# Mutating an antibody against an Arabidopsis Gnk2-homologous domain

The target was the Gnk2-homologous domain of putative cysteine-rich receptor-like protein kinase 39 from Arabidopsis thaliana.

Target sequence: VGCTGSFFNGNSSYAQNRRDLFSTLPNKVVTNGGFYNSSLGKSPNIVHAVALCGRGYEQQACIRCVDSAIQGILTTTSCLNRVDSFTWDKDEEDNVSCLVSTSNHST

Starting antibody Fv, numbered sequentially along each chain: VH: QVQLVQSGAEVKKPGASVKVSCKAFGYTFTNYVIHWVRQAPGQGLEWVGWIDPNSGDTRYAQKFQGRVTMTRDTSISTAYMELSRLRSDDTAVYYCARSPLDNVGALDSWGQGTMVTVSS VL: DIQMTQSPSSVSASVGDRVTIACQASQYVLSLLNWYQQRPGKAPQLLIYKAYRLKSGVPSRFSGSGSGTDFTLTINSLQPEDFATYYCQQAFDMSLTFGGGTKLEIK

Computed backbone of the complex, before any changes:
Amino acid sequence: VGCTGSFFNGNSSYAQNRRDLFSTLPNKVVTNGGFYNSSLGKSPNIVHAVALCGRGYEQQACIRCVDSAIQGILTTTSCLNRVDSFTWDKDEEDNVSCLVSTSNHST
Amino acid sequence: QVQLVQSGAEVKKPGASVKVSCKAFGYTFTNYVIHWVRQAPGQGLEWVGWIDPNSGDTRYAQKFQGRVTMTRDTSISTAYMELSRLRSDDTAVYYCARSPLDNVGALDSWGQGTMVTVSS
Amino acid sequence: DIQMTQSPSSVSASVGDRVTIACQASQYVLSLLNWYQQRPGKAPQLLIYKAYRLKSGVPSRFSGSGSGTDFTLTINSLQPEDFATYYCQQAFDMSLTFGGGTKLEIK
């Protein structure tokens, strides 16, 4: 899990927008064929997020992997209040890899 | 072996302050966040806040904001929680507990608890 | 704050029984849900983190399941040492909250 960029307040609109966006990513990545990007909020509190599932894409394994990747971002102290985050994870049960990234910049 | 040892029981009057200590043993103190959780007699668990021992950064539950201060002294691997303007409903056992820096919110080791009694 | 509701508040069971305990969050928390055991007069101890992951040293008769808002702790083949109070706790936002507890008593 890697996190950089500006700090934000945990009670801010950015923090709430990030949590709201994260709650949708596990299902959205699957319903969008293994890749999903989305944005929530208004500048300067806009959050951009990307999720993708890799090799051996199986729907429930992808959901678990993306959920687990987000958990890493939300539970790592160096990431709690940073606007830029990136992680990948692996679902050991079904050997599926995934990636989640957030930022306040669009790509 | 991991151990968190807390200071002894306290009896306080309403309006006073209390400061509870939590000394860490058997692990690298700065690799773990320290939480404080309280439990009123016969009641459930209530999170008070946490401190990151590296930075000294804190986060407090909203109901305690303005009355609680969490500090640490890394040279003696000790965390502190001070609660001011005590009232009778602050009577509880106060626990310290740790979380890994990469799994914050999972309280994997707990102190023995410190009973704080607030009575007039 | 995210409210955590446990049910039942108490349950009476015999050694060897299978027991399930439910926990419901007031909003989506991914799989960021932990379970604790508290024996009388003792501090709580972590059993399960991230919904289903057993802490090292926890017997395999304990298992967790669920994601989102609905979670379950299951104890297969109860042992005498399992009679305790069990708490769920969410870690999705930075304001940790616990369920009200479920007291497991000997029948």

All structures and outcomes here were predicted by a model, and none was measured in an experiment.

## CDR-L3 and CDR-H3 around target L74 and T75

The first candidate combined VH N103R, VL A91N and VL D93N. Originally, VH N103 shared a backbone hydrogen bond with target T75, VL A91 had no stable contact, and VL D93 lay against target R19. Predicted affinity was higher, and this became the parent for further mutations.

VL N93 hydrogen-bonded to target R18 and N81 and paired backbones with L74. VH R103 kept the backbone bond, VL N91 only grazed the target, and CDR-H2 gained contacts with target T77 and L80. The amide of VL N93, which can both donate and accept hydrogen bonds, plausibly helped, though its effect was not isolated.

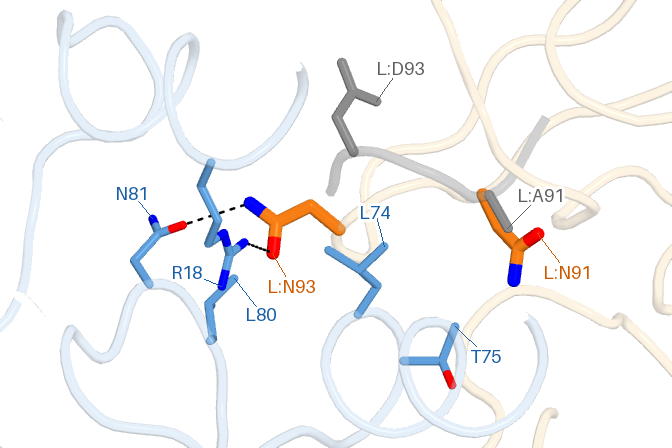
VL D93N and A91N near target R18, L74 and N81, with the old binder laid onto the new pose, old side chains gray, new ones orange and target residues blue. Here and below, any dashes link polar atoms that lie close in one sampled model; some don't hold up in repeat predictions, and the text doesn't count them.

Next came VH D52N, D102I and R103D with VL S95N. VH D52 had hydrogen-bonded to target T77, VH D102 and R103 had held target T75 through backbone bonds, and VL S95 had no regular partner. The candidate came out far behind in the prediction. It could not be placed reliably on the target, so no contacts explained the drop.

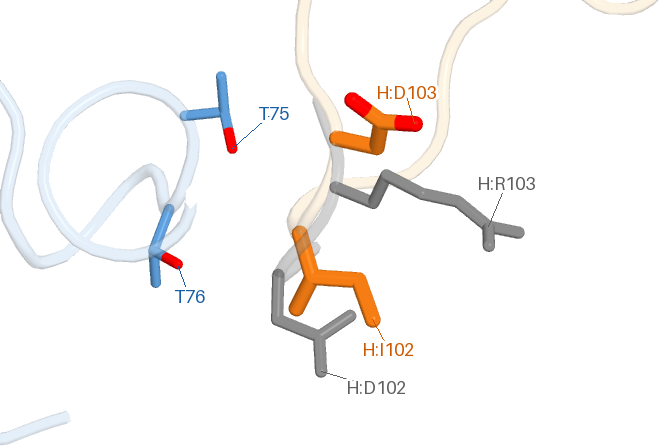
VH D102I and R103D with target T75 and T76.

## CDR-H3 and its light-chain neighbors

The third candidate carried VH D102Y, VH G105F and VL L32M. In the parent, VH D102 bonded to target T75, VH G105 made no lasting contact, and VL L32 rested on target Q71, L74 and T75. Predicted affinity was essentially unchanged, so the parent stayed.

VH F105 now covered target T75, VL M32 kept only target Q71 and L74, and VH Y102 hardly reached the surface. VH L101 lost its backbone bond to target T77, which may have offset the new packing.

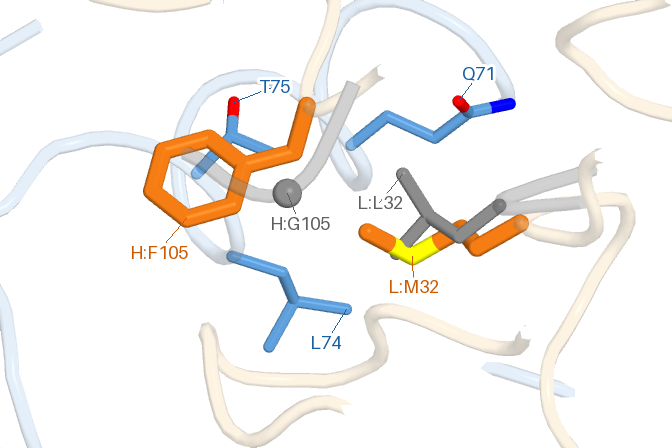
VL L32M and VH G105F beside target Q71, L74 and T75.

The fourth repeated VH D102Y and G105F but left VL L32 in place against target T75. This one came out behind the parent in the prediction.

VH Y102 met target V1 and T76, and VH F105 met target T75 and T77, but VH L101, R103 and V104 lost their backbone pairing. Only VL L32M separated this candidate from the previous one, so methionine helped in this setting, perhaps because its flexible, unbranched chain left room for the ring.

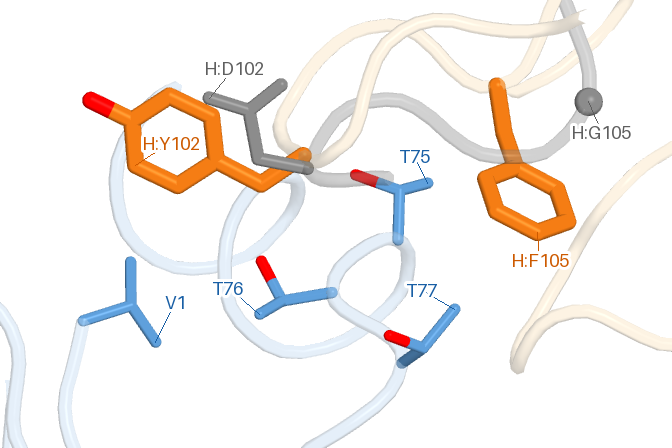
VH D102Y and G105F with target V1, T75, T76 and T77.

VH D102P and V104I then replaced residues whose backbones bonded to target T75, with the valine also packing against it. Predicted affinity was much lower, and no dependable pose emerged. Proline restricts the backbone and lacks an amide hydrogen, so it may have distorted the loop, although the larger isoleucine could also have been responsible.

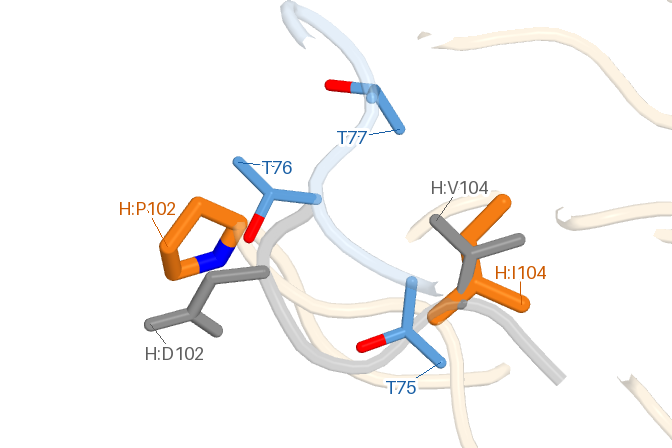
VH V104I and D102P near target T75, T76 and T77.

Another candidate paired VH D102Y with VL F92Y, changing the aspartate bonded to target T75 and the phenylalanine lying across target R19 and L74. It came out ahead in the prediction and became the parent.

Both tyrosines kept their predecessors' contacts, which left the gain unexplained.

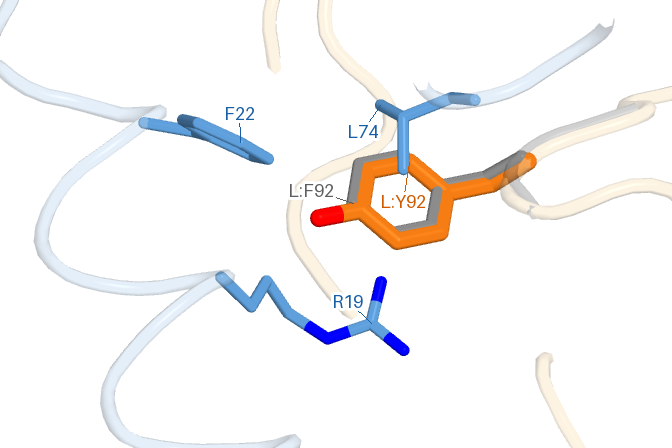
VL F92Y beside target R19, F22 and L74.

Onto this parent went VH D52N, S99Q and G105F with VL L32M. VH D52 had bonded to target T77, VH S99 and G105 had no stable contacts, and VL L32 had touched target Q71, L74 and T75. Predicted affinity was higher, and all four mutations were carried forward.

VH N52 kept the bond and VH Q99 brushed target T75. VH F105 settled on target Q71 and T75, and VL M32 on target Q71 and L74. CDR-H3 gave up backbone bonds, but VH R103 now formed salt bridges with target D89 and E92 and bonded to the backbone of K90. Reaching this acidic patch may explain why the phenylalanine and methionine fared better here than in the third candidate.

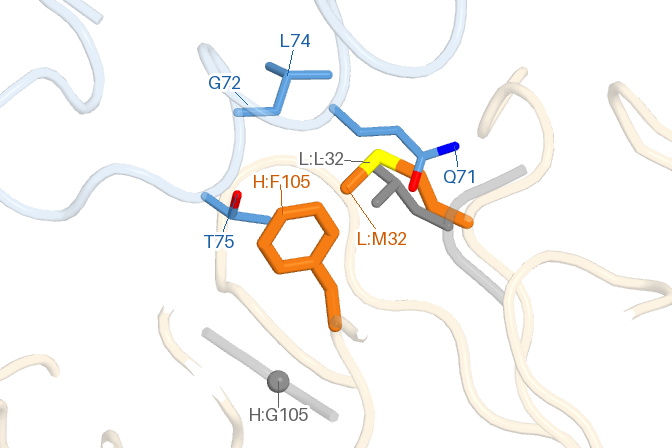
VL L32M and VH G105F with target Q71, G72, L74 and T75.

## The light chain along the target helices

The eighth candidate made the reversions VH N52D, VH F105G and VL N93D. VH N52 had bonded to target T77, VH F105 had covered target Q71 and T75, and VL N93 had linked target R18, L74 and N81. The prediction put it far behind the parent.

VH D52 retained its bond, but the glycine offered no packing and VH R103 let go of target E92. VL D93 traded the asparagine's network for a salt bridge with target R18, which apparently could not make up for the combined losses.

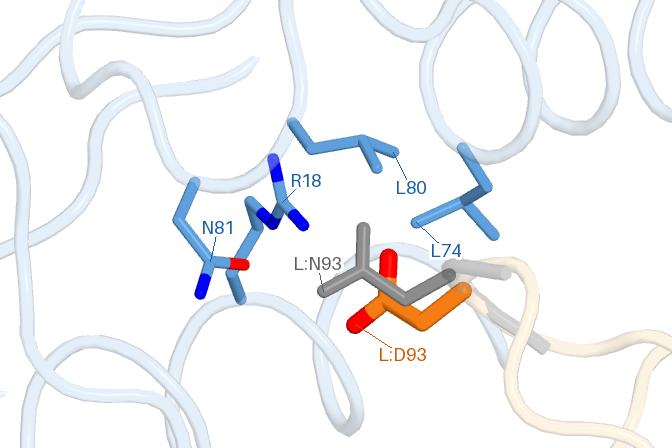
VL N93D among target R18, L74, L80 and N81.

In CDR-L1, VL Y28T, L30V and M32V were tried together. The tyrosine had engaged target R19 and S23, the leucine D67 and I70, and the methionine Q71 and L74. Predicted affinity was far lower.

VL T28 lost the hydrogen bond to the backbone of target S23, VL V30 touched target F22 in place of D67, and VL V32 no longer reached target L74. These short, beta-branched side chains probably filled the surface less well. VH R103 also lost its salt bridge with target D89.

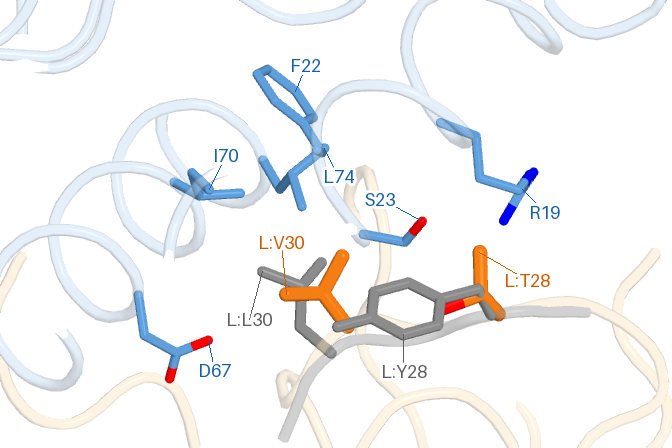
VL L30V and Y28T near target R19, F22, S23, D67 and I70.

VL M32L, Y92F and N93D restored starting residues around target L74. All three parent side chains had touched it, with the methionine also meeting target Q71, the tyrosine R19, and the asparagine R18 and N81. This combination fell far behind in the prediction and gave no trustworthy pose. Disturbing the shared grip on target L74 was one possible cause.

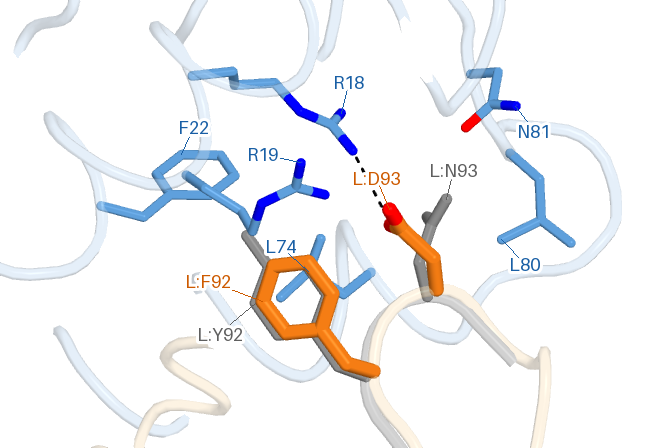
VL N93D and Y92F with target R18, R19, L74 and N81.

The same VL M32L, Y92F and N93D mutations were then joined by VH R103D, replacing the arginine paired with target D89 and E92. Predicted affinity was again much lower than the parent's, with the placement uncertain. Aspartate would be expected to repel that patch, but the light-chain mutations had already caused a large loss without it.

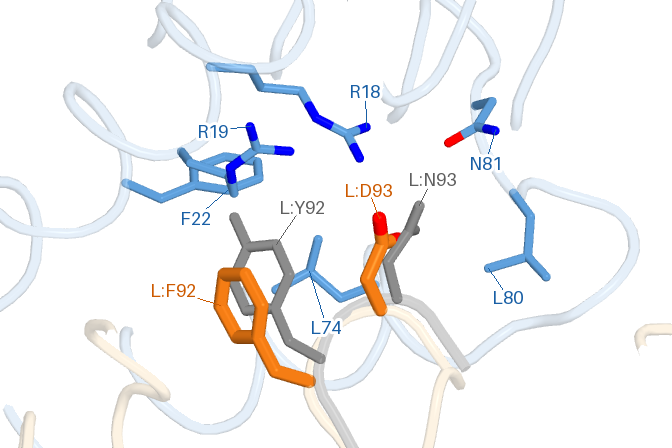
VL N93D and Y92F beside target R18, R19, F22 and L74.

## CDR-H2, the acidic patch and CDR-L3

The twelfth candidate combined VH F29S, N54K and D57E with VL N93D. VH F29 and N54 had no consistent contacts, VH D57 skimmed target T77, and VL N93 bonded to target R18, L74 and N81. It came out far behind in the prediction.

VH E57 gained a hydrogen bond to target T77, while VH S29 and K54 stayed uninvolved. VL D93 kept only its packing against target L74, and VH R103 lost target D89 and K90. The recurring losses with VL N93D suggested that the amide mattered, although that mutation never came alone.

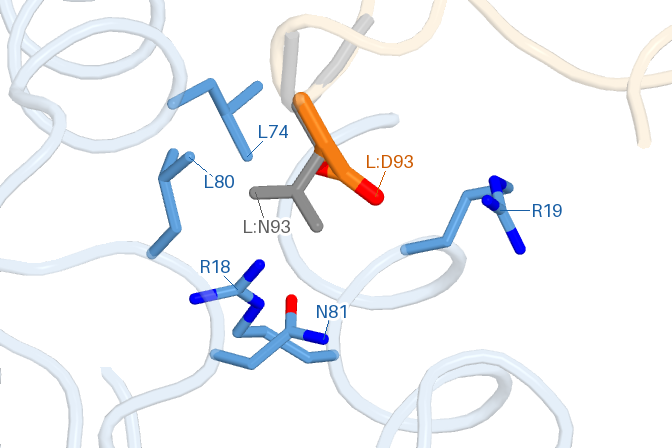
VL N93D near target R18, R19, L74 and N81.

VH Q99S and R103N were next tested with VL Y92F and M94E. VH Q99 had grazed target T75, and VH R103 had held the acidic patch. VL Y92 had rested on target R19 and L74, while VL M94 had paired backbones with target L74 and packed against T75 and L80. Predicted affinity was sharply lower.

The binder shifted, and CDR-H3 regained some backbone bonds. VL F92 kept its packing, but VH S99 had no stable contact, VH N103 only brushed target T75, and VL E94 bonded to target N81 instead. Losing both the salt bridges and the methionine's nonpolar contact probably outweighed the gains.

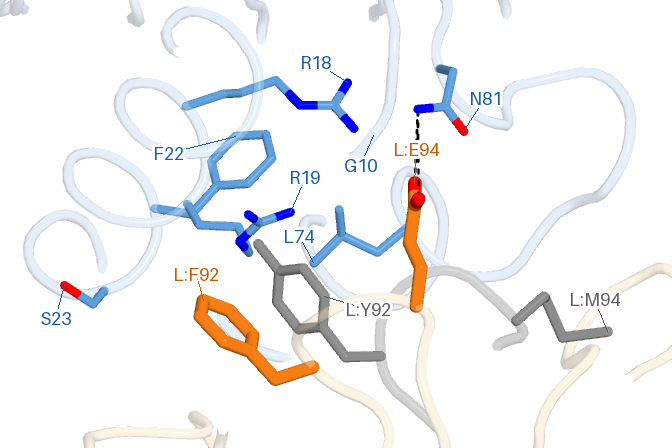
VL Y92F and M94E with target R18, R19, L74 and N81.

VH R59Y, VH R103H and VL Y92L followed, altering contacts with target L80, the acidic patch, and target R19 and L74, respectively. The candidate landed far behind in the prediction, without a reliable pose. Histidine is shorter than arginine and mostly neutral, so it may have served the acidic patch poorly, but the mutations could not be judged separately.

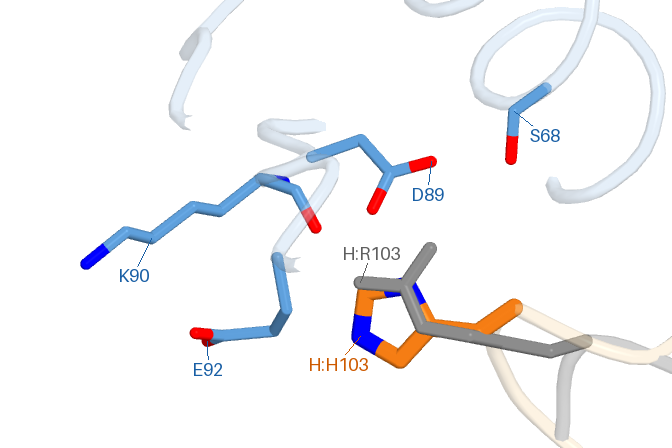
VH R103H near target S68, D89, K90 and E92.

## CDR-L1 around target R19

The fifteenth candidate introduced VL Q27D, L30F and Y92L. The glutamine had hydrogen-bonded to target R19, the leucine had sat against D67 and I70, and the tyrosine had spanned R19 and L74. Predicted affinity was far lower. The model settled on no convincing arrangement, so crowding by VL F30 or loss of the ring at VL 92 remained conjecture.

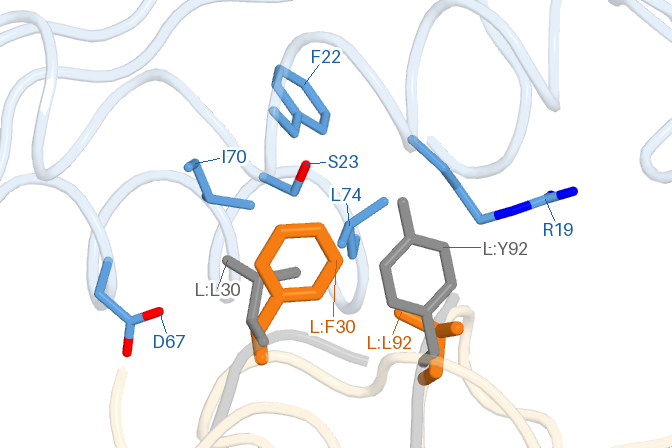
VL L30F and Y92L with target R19, D67, I70 and L74.

VH R59F and F105L were combined with VL Y28W. VH R59 had leaned on target L80, VH F105 on target Q71 and T75, and VL Y28 had both packed and hydrogen-bonded at target R19 and S23. The prediction placed this candidate far behind, with no clear pose. Tryptophan is bulkier than tyrosine and lacks its hydroxyl, but either heavy-chain mutation could have mattered as much.

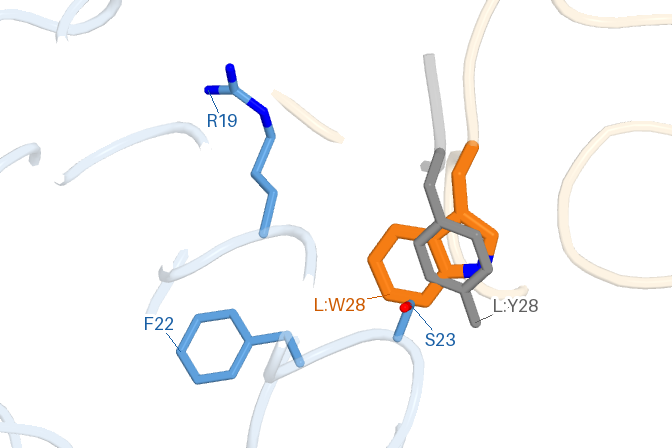
VL Y28W beside target R19, F22 and S23.

## The whole interface

The best design was the seventh candidate, carrying VH D52N, S99Q, D102Y, N103R and G105F with VL L32M, A91N, F92Y and D93N. Its predicted affinity was much higher than the starting design's, and its interface was modelled with moderate confidence.

Final sequence: VH: QVQLVQSGAEVKKPGASVKVSCKAFGYTFTNYVIHWVRQAPGQGLEWVGWINPNSGDTRYAQKFQGRVTMTRDTSISTAYMELSRLRSDDTAVYYCARQPLYRVFALDSWGQGTMVTVSS VL: DIQMTQSPSSVSASVGDRVTIACQASQYVLSMLNWYQQRPGKAPQLLIYKAYRLKSGVPSRFSGSGSGTDFTLTINSLQPEDFATYYCQQNYNMSLTFGGGTKLEIK

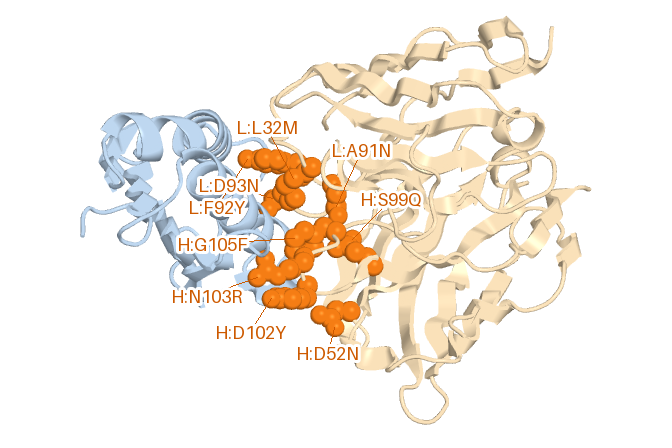
The final complex, with the target pale blue, the binder pale orange and side chains that differ from the start as orange spheres.

Against this target, the predictions favored close packing around target Q71, L74 and T75, from tyrosine at VL 92, methionine at VL 94, and phenylalanine at VH 105 accompanied by methionine at VL 32. Around that core, they favored a neutral amide at VL 93 for target R18 and N81, and a long, positive side chain at VH 103 for target D89 and E92. VL Y28 and L30 covered the helices, while VH W50, N52 and R59 held target T77 and L80.

The predictions disfavored acids at VL 93, VL 94 and VH 103, shortened CDR-L1 side chains, leucine at VL 92 and proline at VH 102. Each was tested alongside other mutations, so these warnings apply most firmly to the combinations tried.